Nanobody swaps against an HTH marR-type domain-containing protein

The target, an HTH marR-type domain-containing protein: MNSLNALQRTFTANLLTTGRQWRRVVDLALSSYGISEAAAAPLLWIGRLGGGVRQVVLATYVGIEGPSLVRLLDQLENMDLVIRKDDPTDRRAKGLWLTPEGEALAARMEDALDELRGNILANVAPADLEAAVRVLKAFEEFETWKAVAAEQEPEKVL

The starting nanobody, numbered sequentially: QVQLQESGGGLVQAGGSLRLSCAASGRTYINVAMGWFRQAPGKEREFVAAIVLSKGNTYDADSVKGRFAISRDNAKNTVYLQMNSLKPEDTAVYYCAAMVSYRNIRSPEYYDYWGQGTQVTVSS

Predicted complex (target, then binder):
Amino acid sequence: MNSLNALQRTFTANLLTTGRQWRRVVDLALSSYGISEAAAAPLLWIGRLGGGVRQVVLATYVGIEGPSLVRLLDQLENMDLVIRKDDPTDRRAKGLWLTPEGEALAARMEDALDELRGNILANVAPADLEAAVRVLKAFEEFETWKAVAAEQEPEKVL
Amino acid sequence: QVQLQESGGGLVQAGGSLRLSCAASGRTYINVAMGWFRQAPGKEREFVAAIVLSKGNTYDADSVKGRFAISRDNAKNTVYLQMNSLKPEDTAVYYCAAMVSYRNIRSPEYYDYWGQGTQVTVSS
């Protein structure tokens, strides 16, 4: 096994494990903000996407099944952190929006995550981090290529 | 470093159309989203439209929904804003912007790179 092949194997073998470790560390870091760890992800992604996101689209960013997402959104709505609003130009579309309280909470959690990233990556050279981002982009572009190759109709947010 | 260059602005009669272009160069692989913002005299810069580069999802401000459409050309690292049914209130400087880390796709403060802007003037 050559050294390049060994490095590729090490990277992909650890990718899933370190991804789960990242999720665990994030869950611990956010545990004091008054929502369940599971509900934090949809809250953050609604904020990141700027509101108006359809539930089916949100599920792809959060990485969970629709029924689980419905339950979490119900929790967030009961806490007055998320609301559903009609799209004035599309009768079948409901968008998910943060309330002012939801926006404030999401902002505090995003700041906490930035601090966490800084602590974990404190001794990582910027050039190494840039290289890692390029590697992850290669995985993302592979999926994009497959989607474009199959595409006849561009995906729209509904 | 990412550089953005807008083009396609100009003067157009109400009801007309324009297509704005924004070409990205440099380390474009770091961008997760690109968008268009506009600023009319005496007003704050406001969100117009954005596209998520990996998935192609698009987002429009309510004031332009149904009239404006954002799109991209992957091969050219370029995004477009098709502006139809233009109104005098659409008159503004239009800015292209790029985001490298998701925070709030509608908020200008979270966009990391900006173009110089291109003037769009809609006469009655």

All structures and binding effects here are predicted by computation, not measured.

1. Q: Does the G56N/R103H nanobody gain or lose affinity for the target? A: It is predicted to lose affinity, so the starting design remains the incumbent. Binder R103, in CDR3, forms salt bridges with target D111 and D114, whereas binder G56 has no stable contact. A shorter, mostly neutral histidine probably suits that acidic patch less well, but the candidate cannot be placed reliably and neither swap is tested alone.

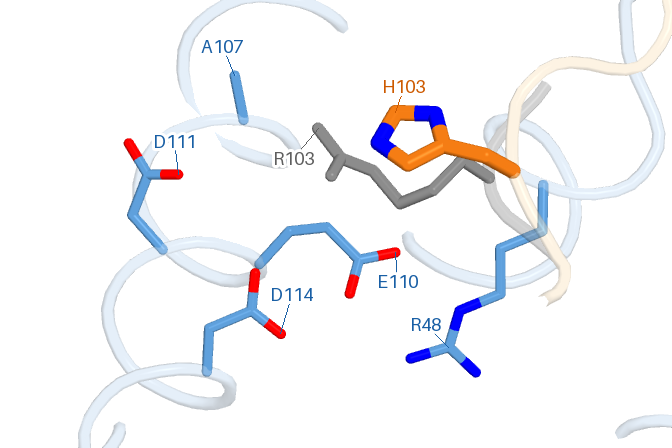
R103H near target R48, E110, D111 and D114, with the old side chain gray, the new one orange and target residues blue. Each close-up shows one of several predicted models, with close polar atoms joined by dashes; some don't hold up in repeat predictions, and the text doesn't count them.

2. Q: Would I regret ordering R103Y/I105D? A: Probably; predicted binding is far worse. In the incumbent, I105 rests against target L49 and shares a backbone hydrogen bond with target R48. The candidate, whose placement is uncertain, gives up both that hydrophobic side chain and the positive charge at 103; either could matter.

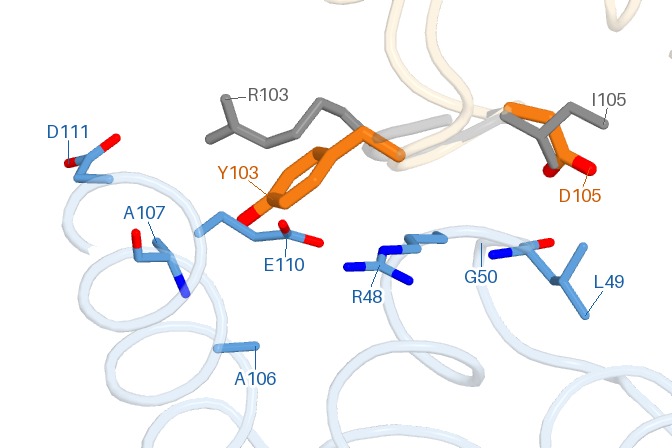
R103Y/I105D overlaid on the earlier pose, near target R48, L49, E110 and D111.

3. Q: Is I105R predicted to improve on the incumbent? A: No, it is a large step backward. No convincing binding arrangement emerges. Since this swap stands alone, it suggests that the spot beside target L49 suits a compact hydrophobic residue better than a long, charged one, which target R48 might also repel.

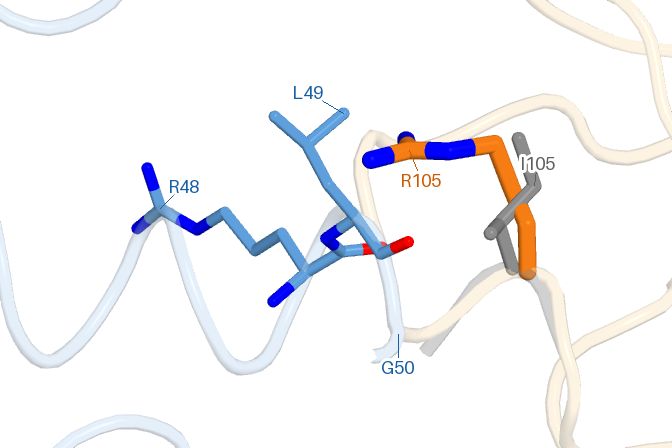
I105R overlaid on the earlier pose, near target R48, L49 and G50.

4. Q: Good or bad for binding: N57D? A: Good, by prediction, and this candidate becomes the incumbent. The CDR2 residue keeps its hydrogen bond to target Y61 and now also lies against it. Aspartate may be the stronger acceptor for the tyrosine hydroxyl. Elsewhere, binder Y29 picks up target V133, while binder S54 loses its hydrogen bond to target E140.

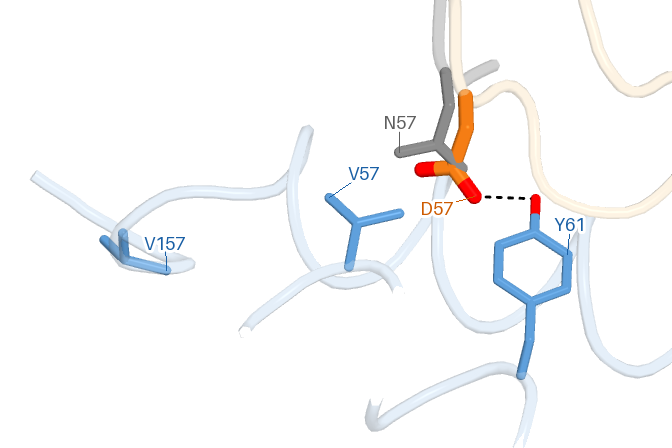
N57D with target V57, Y61 and V157.

5. Q: Does I30L/N31L gain or lose affinity? A: It gains predicted affinity, and both CDR1 swaps join N57D in the incumbent. Binder position 30 goes from no lasting contact to grazing target V133, while position 31 stops brushing target K137. Binder R103 also loses its backbone hydrogen bond to target R48. These changes do not explain the gain.

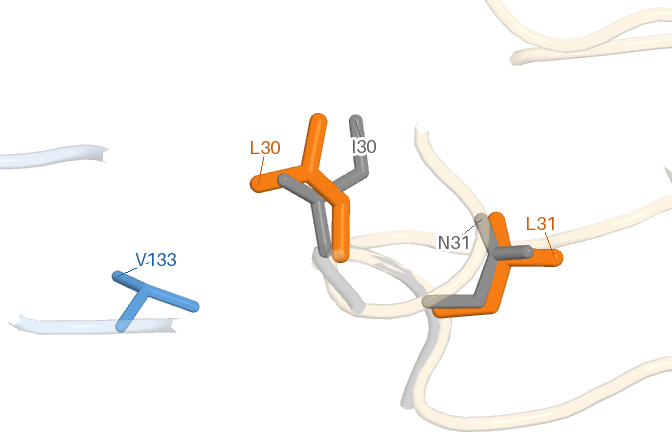
I30L/N31L with target V133.

6. Q: Is D57I/R103I an order I would regret? A: Probably; computed binding is much worse, with no dependable pose. Isoleucine's side chain can supply neither the hydrogen bond to target Y61 nor the salt bridges to target D111 and D114. Either loss could contribute.

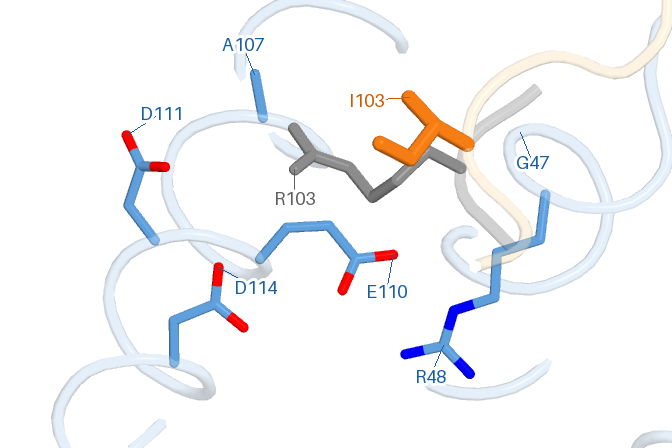
R103I with target R48, E110, D111 and D114.

7. Q: Would Y29V/Y59W be expected to improve on the incumbent? A: No, the two are roughly equal, and the incumbent stays. Binder V29 loses tyrosine's hydrogen bond to target E130, still meets target R134 and bonds through its backbone to target K137. Binder W59 keeps the contact with target L49 and adds a hydrogen bond to its backbone. Binder R103, however, lets go of target E110 and D111, so gains and losses may cancel.

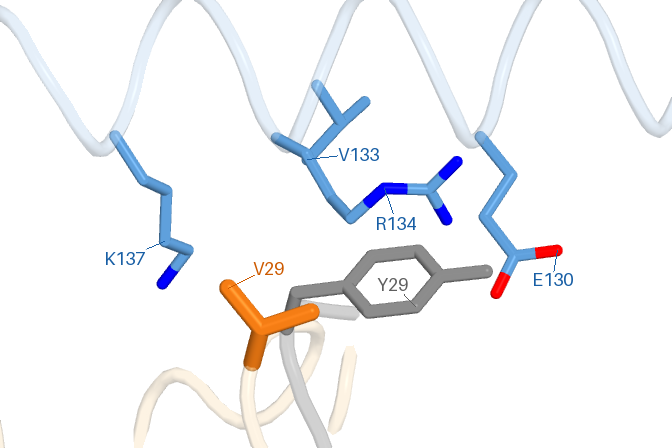
Y29V with target E130, V133, R134 and K137.

8. Q: Is Y59I/N104S good or bad for binding? A: Neither, in the model, so it is not kept. Binder I59 only skims target L49, where tyrosine sits snugly, and binder S104, like asparagine, makes glancing contact with target G47 and R48. New packing between binder I105 and target R48 may offset the loss.

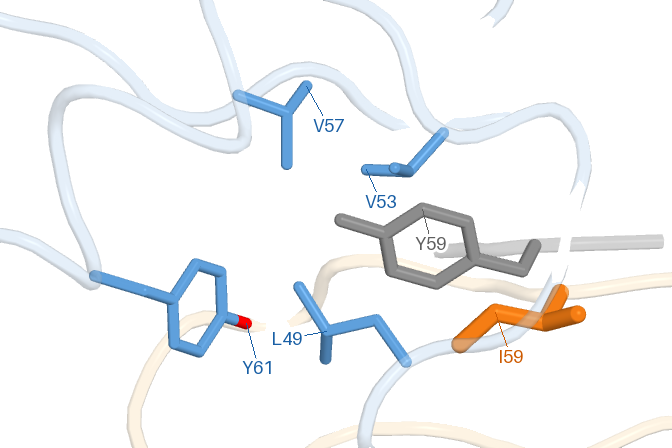
Y59I with target L49, V53, V57 and Y61.

9. Q: Does affinity rise or fall with Y29L/I105F? A: Predicted affinity falls sharply, and the candidate has no trustworthy pose. Leucine cannot reproduce binder Y29's hydrogen bond to target E130, and phenylalanine may be too bulky beside target L49. The I105R result casts suspicion on position 105, but the present swaps cannot be separated.

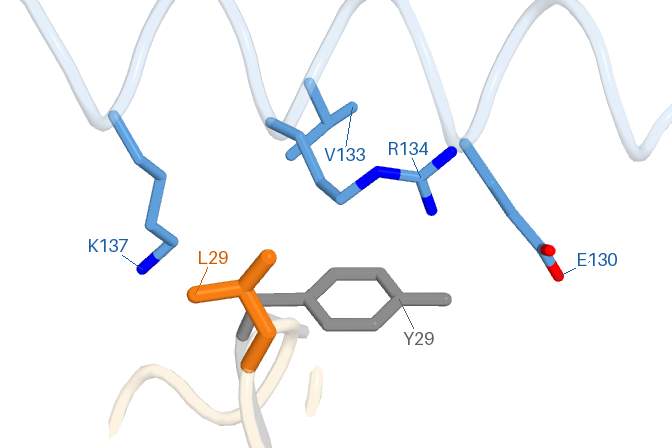
Y29L with target E130, V133, R134 and K137.

10. Q: Binding-wise, would I regret N104P? A: Probably; modelled binding is far worse. Both residues touch target G47 and R48 only lightly, but their neighbors suffer. Binder R103 loses its salt bridge to target D111, and binder R106 loses packing against target G50 and a hydrogen bond to target G51. Proline's restricted backbone plausibly distorts CDR3.

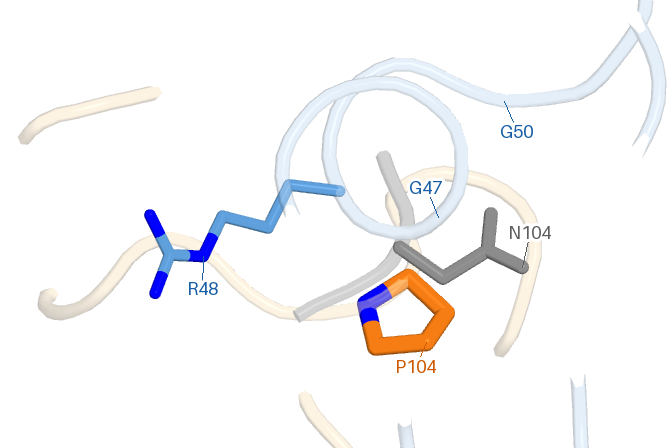
N104P with target G47, R48 and G50.

11. Q: Is Y102A a predicted improvement on the incumbent? A: No, a big step backward. Binder Y102 lies against target W45 and R48. Alanine still reaches both and even adds a backbone hydrogen bond to the latter, so the contacts alone do not explain the drop. Presumably a methyl group cannot replace a broad aromatic surface against tryptophan and arginine.

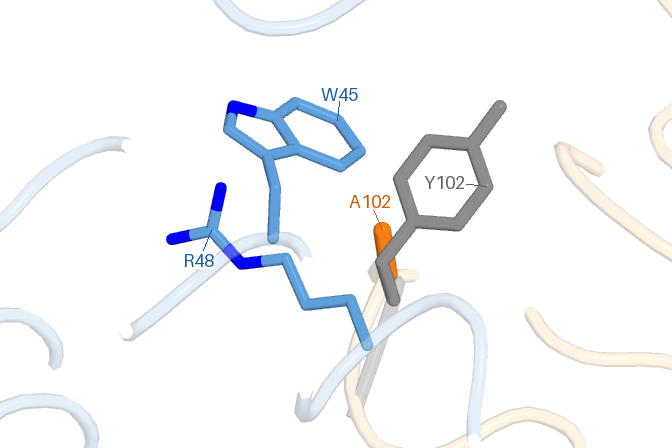
Y102A with target W45 and R48.

12. Q: Good or bad for binding: R27N/Y102M? A: Bad, according to the prediction. Binder position 27 loses its salt bridge to target E130 and finds no lasting replacement. Binder M102, like alanine, retains target W45 and R48 and adds the backbone hydrogen bond. The missing charge, the missing ring or both may be responsible.

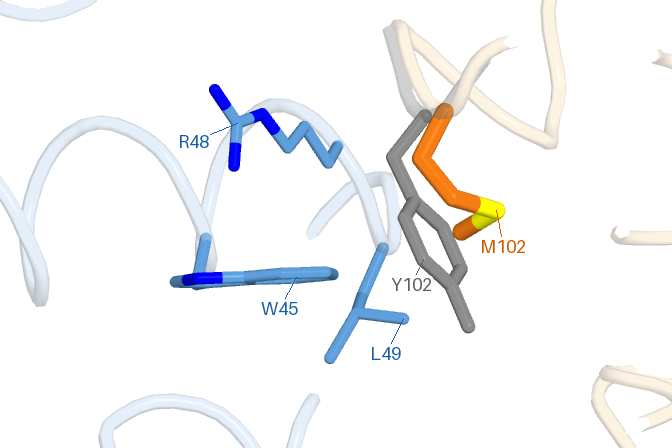
Y102M with target W45, R48 and L49.

13. Q: Does D57S/R103Y gain or lose affinity? A: It is predicted to lose a great deal, and its position on the target is unresolved. Serine may be too short to engage target Y61 as aspartate does, and tyrosine lacks the charge to pair with target D111 and D114. Each swap's share is unknown.

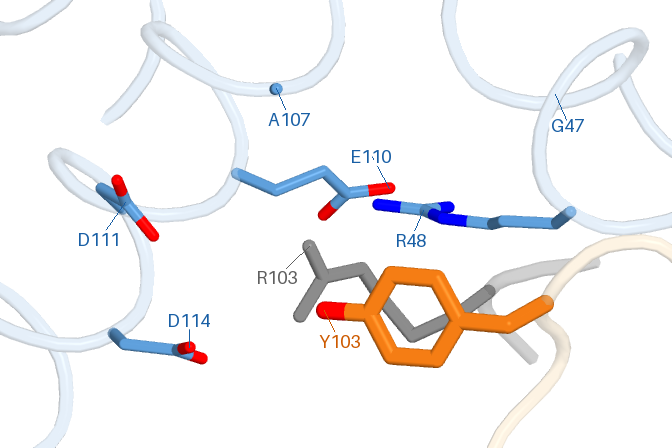
R103Y with target R48, E110, D111 and D114.

14. Q: Is D57Y something I would regret ordering? A: Probably; binding is expected to worsen. The new ring leans on target V57 and Y61, but the hydrogen bond to the latter disappears and the nanobody shifts. Binder D60 gains a salt bridge to target K156, while binder K55, R103 and R106 lose contacts with target Y61, D111 and G50, respectively. The extra bulk may force this rearrangement.

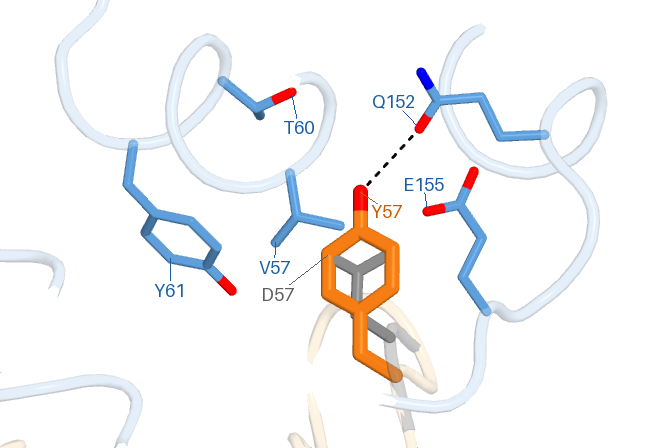
D57Y with target V57, T60, Y61, Q152 and E155.

15. Q: Is K55L/V100E predicted to improve on the incumbent? A: Yes, and both swaps are kept. Binder L55 covers target T60 as well as Y61, lysine's partner, perhaps because leucine better suits this uncharged surface. Binder D57, Y59 and R106 gain packing with target V57, V53 and W97, respectively, although binder R103 loses its salt bridge to target D111. Position 100 has no persistent target contact before or after, but could act indirectly, so neither swap earns sole credit.

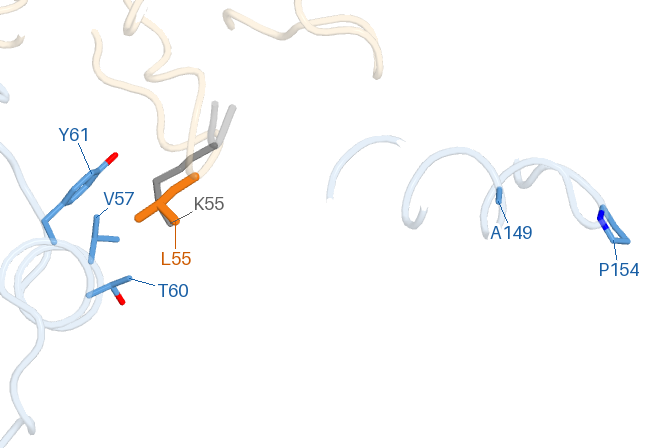
K55L with target V57, T60, Y61, A149 and P154.

The best design overall carries I30L/N31L/K55L/N57D/V100E. It is predicted to bind far better than the start, with moderate confidence in its modelled interface.

Its sequence: QVQLQESGGGLVQAGGSLRLSCAASGRTYLLVAMGWFRQAPGKEREFVAAIVLSLGDTYDADSVKGRFAISRDNAKNTVYLQMNSLKPEDTAVYYCAAMESYRNIRSPEYYDYWGQGTQVTVSS

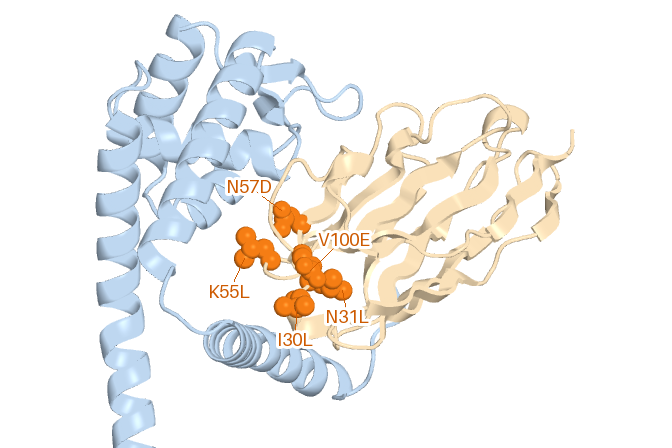
The whole final complex, with the target pale blue, the binder pale orange and side chains that differ from the start as orange spheres.

For this target, the predictions favor a CDR3 that grips the stretch from target W45 to G51. That means an aromatic Y102 against target W45 and R48, a compact hydrophobic I105 against target L49, and R106 hydrogen-bonding to the backbone of target G50 and G51. In CDR2, they favor a small, charged hydrogen-bond acceptor, D57, at target Y61, with hydrophobic L55 alongside. In CDR1, positively charged R27 and aromatic Y29 engage target E130, though Y29V/Y59W is tolerated. Binder L30/L31 and L55/E100 are supported only as pairs.

The predictions disfavor proline at binder position 104, alanine at 102, tyrosine at 57 and every candidate that replaces I105. Keeping binder R103 also looks prudent, since every candidate without it fares worse, although it is never swapped alone and is not among the final design's main contacts.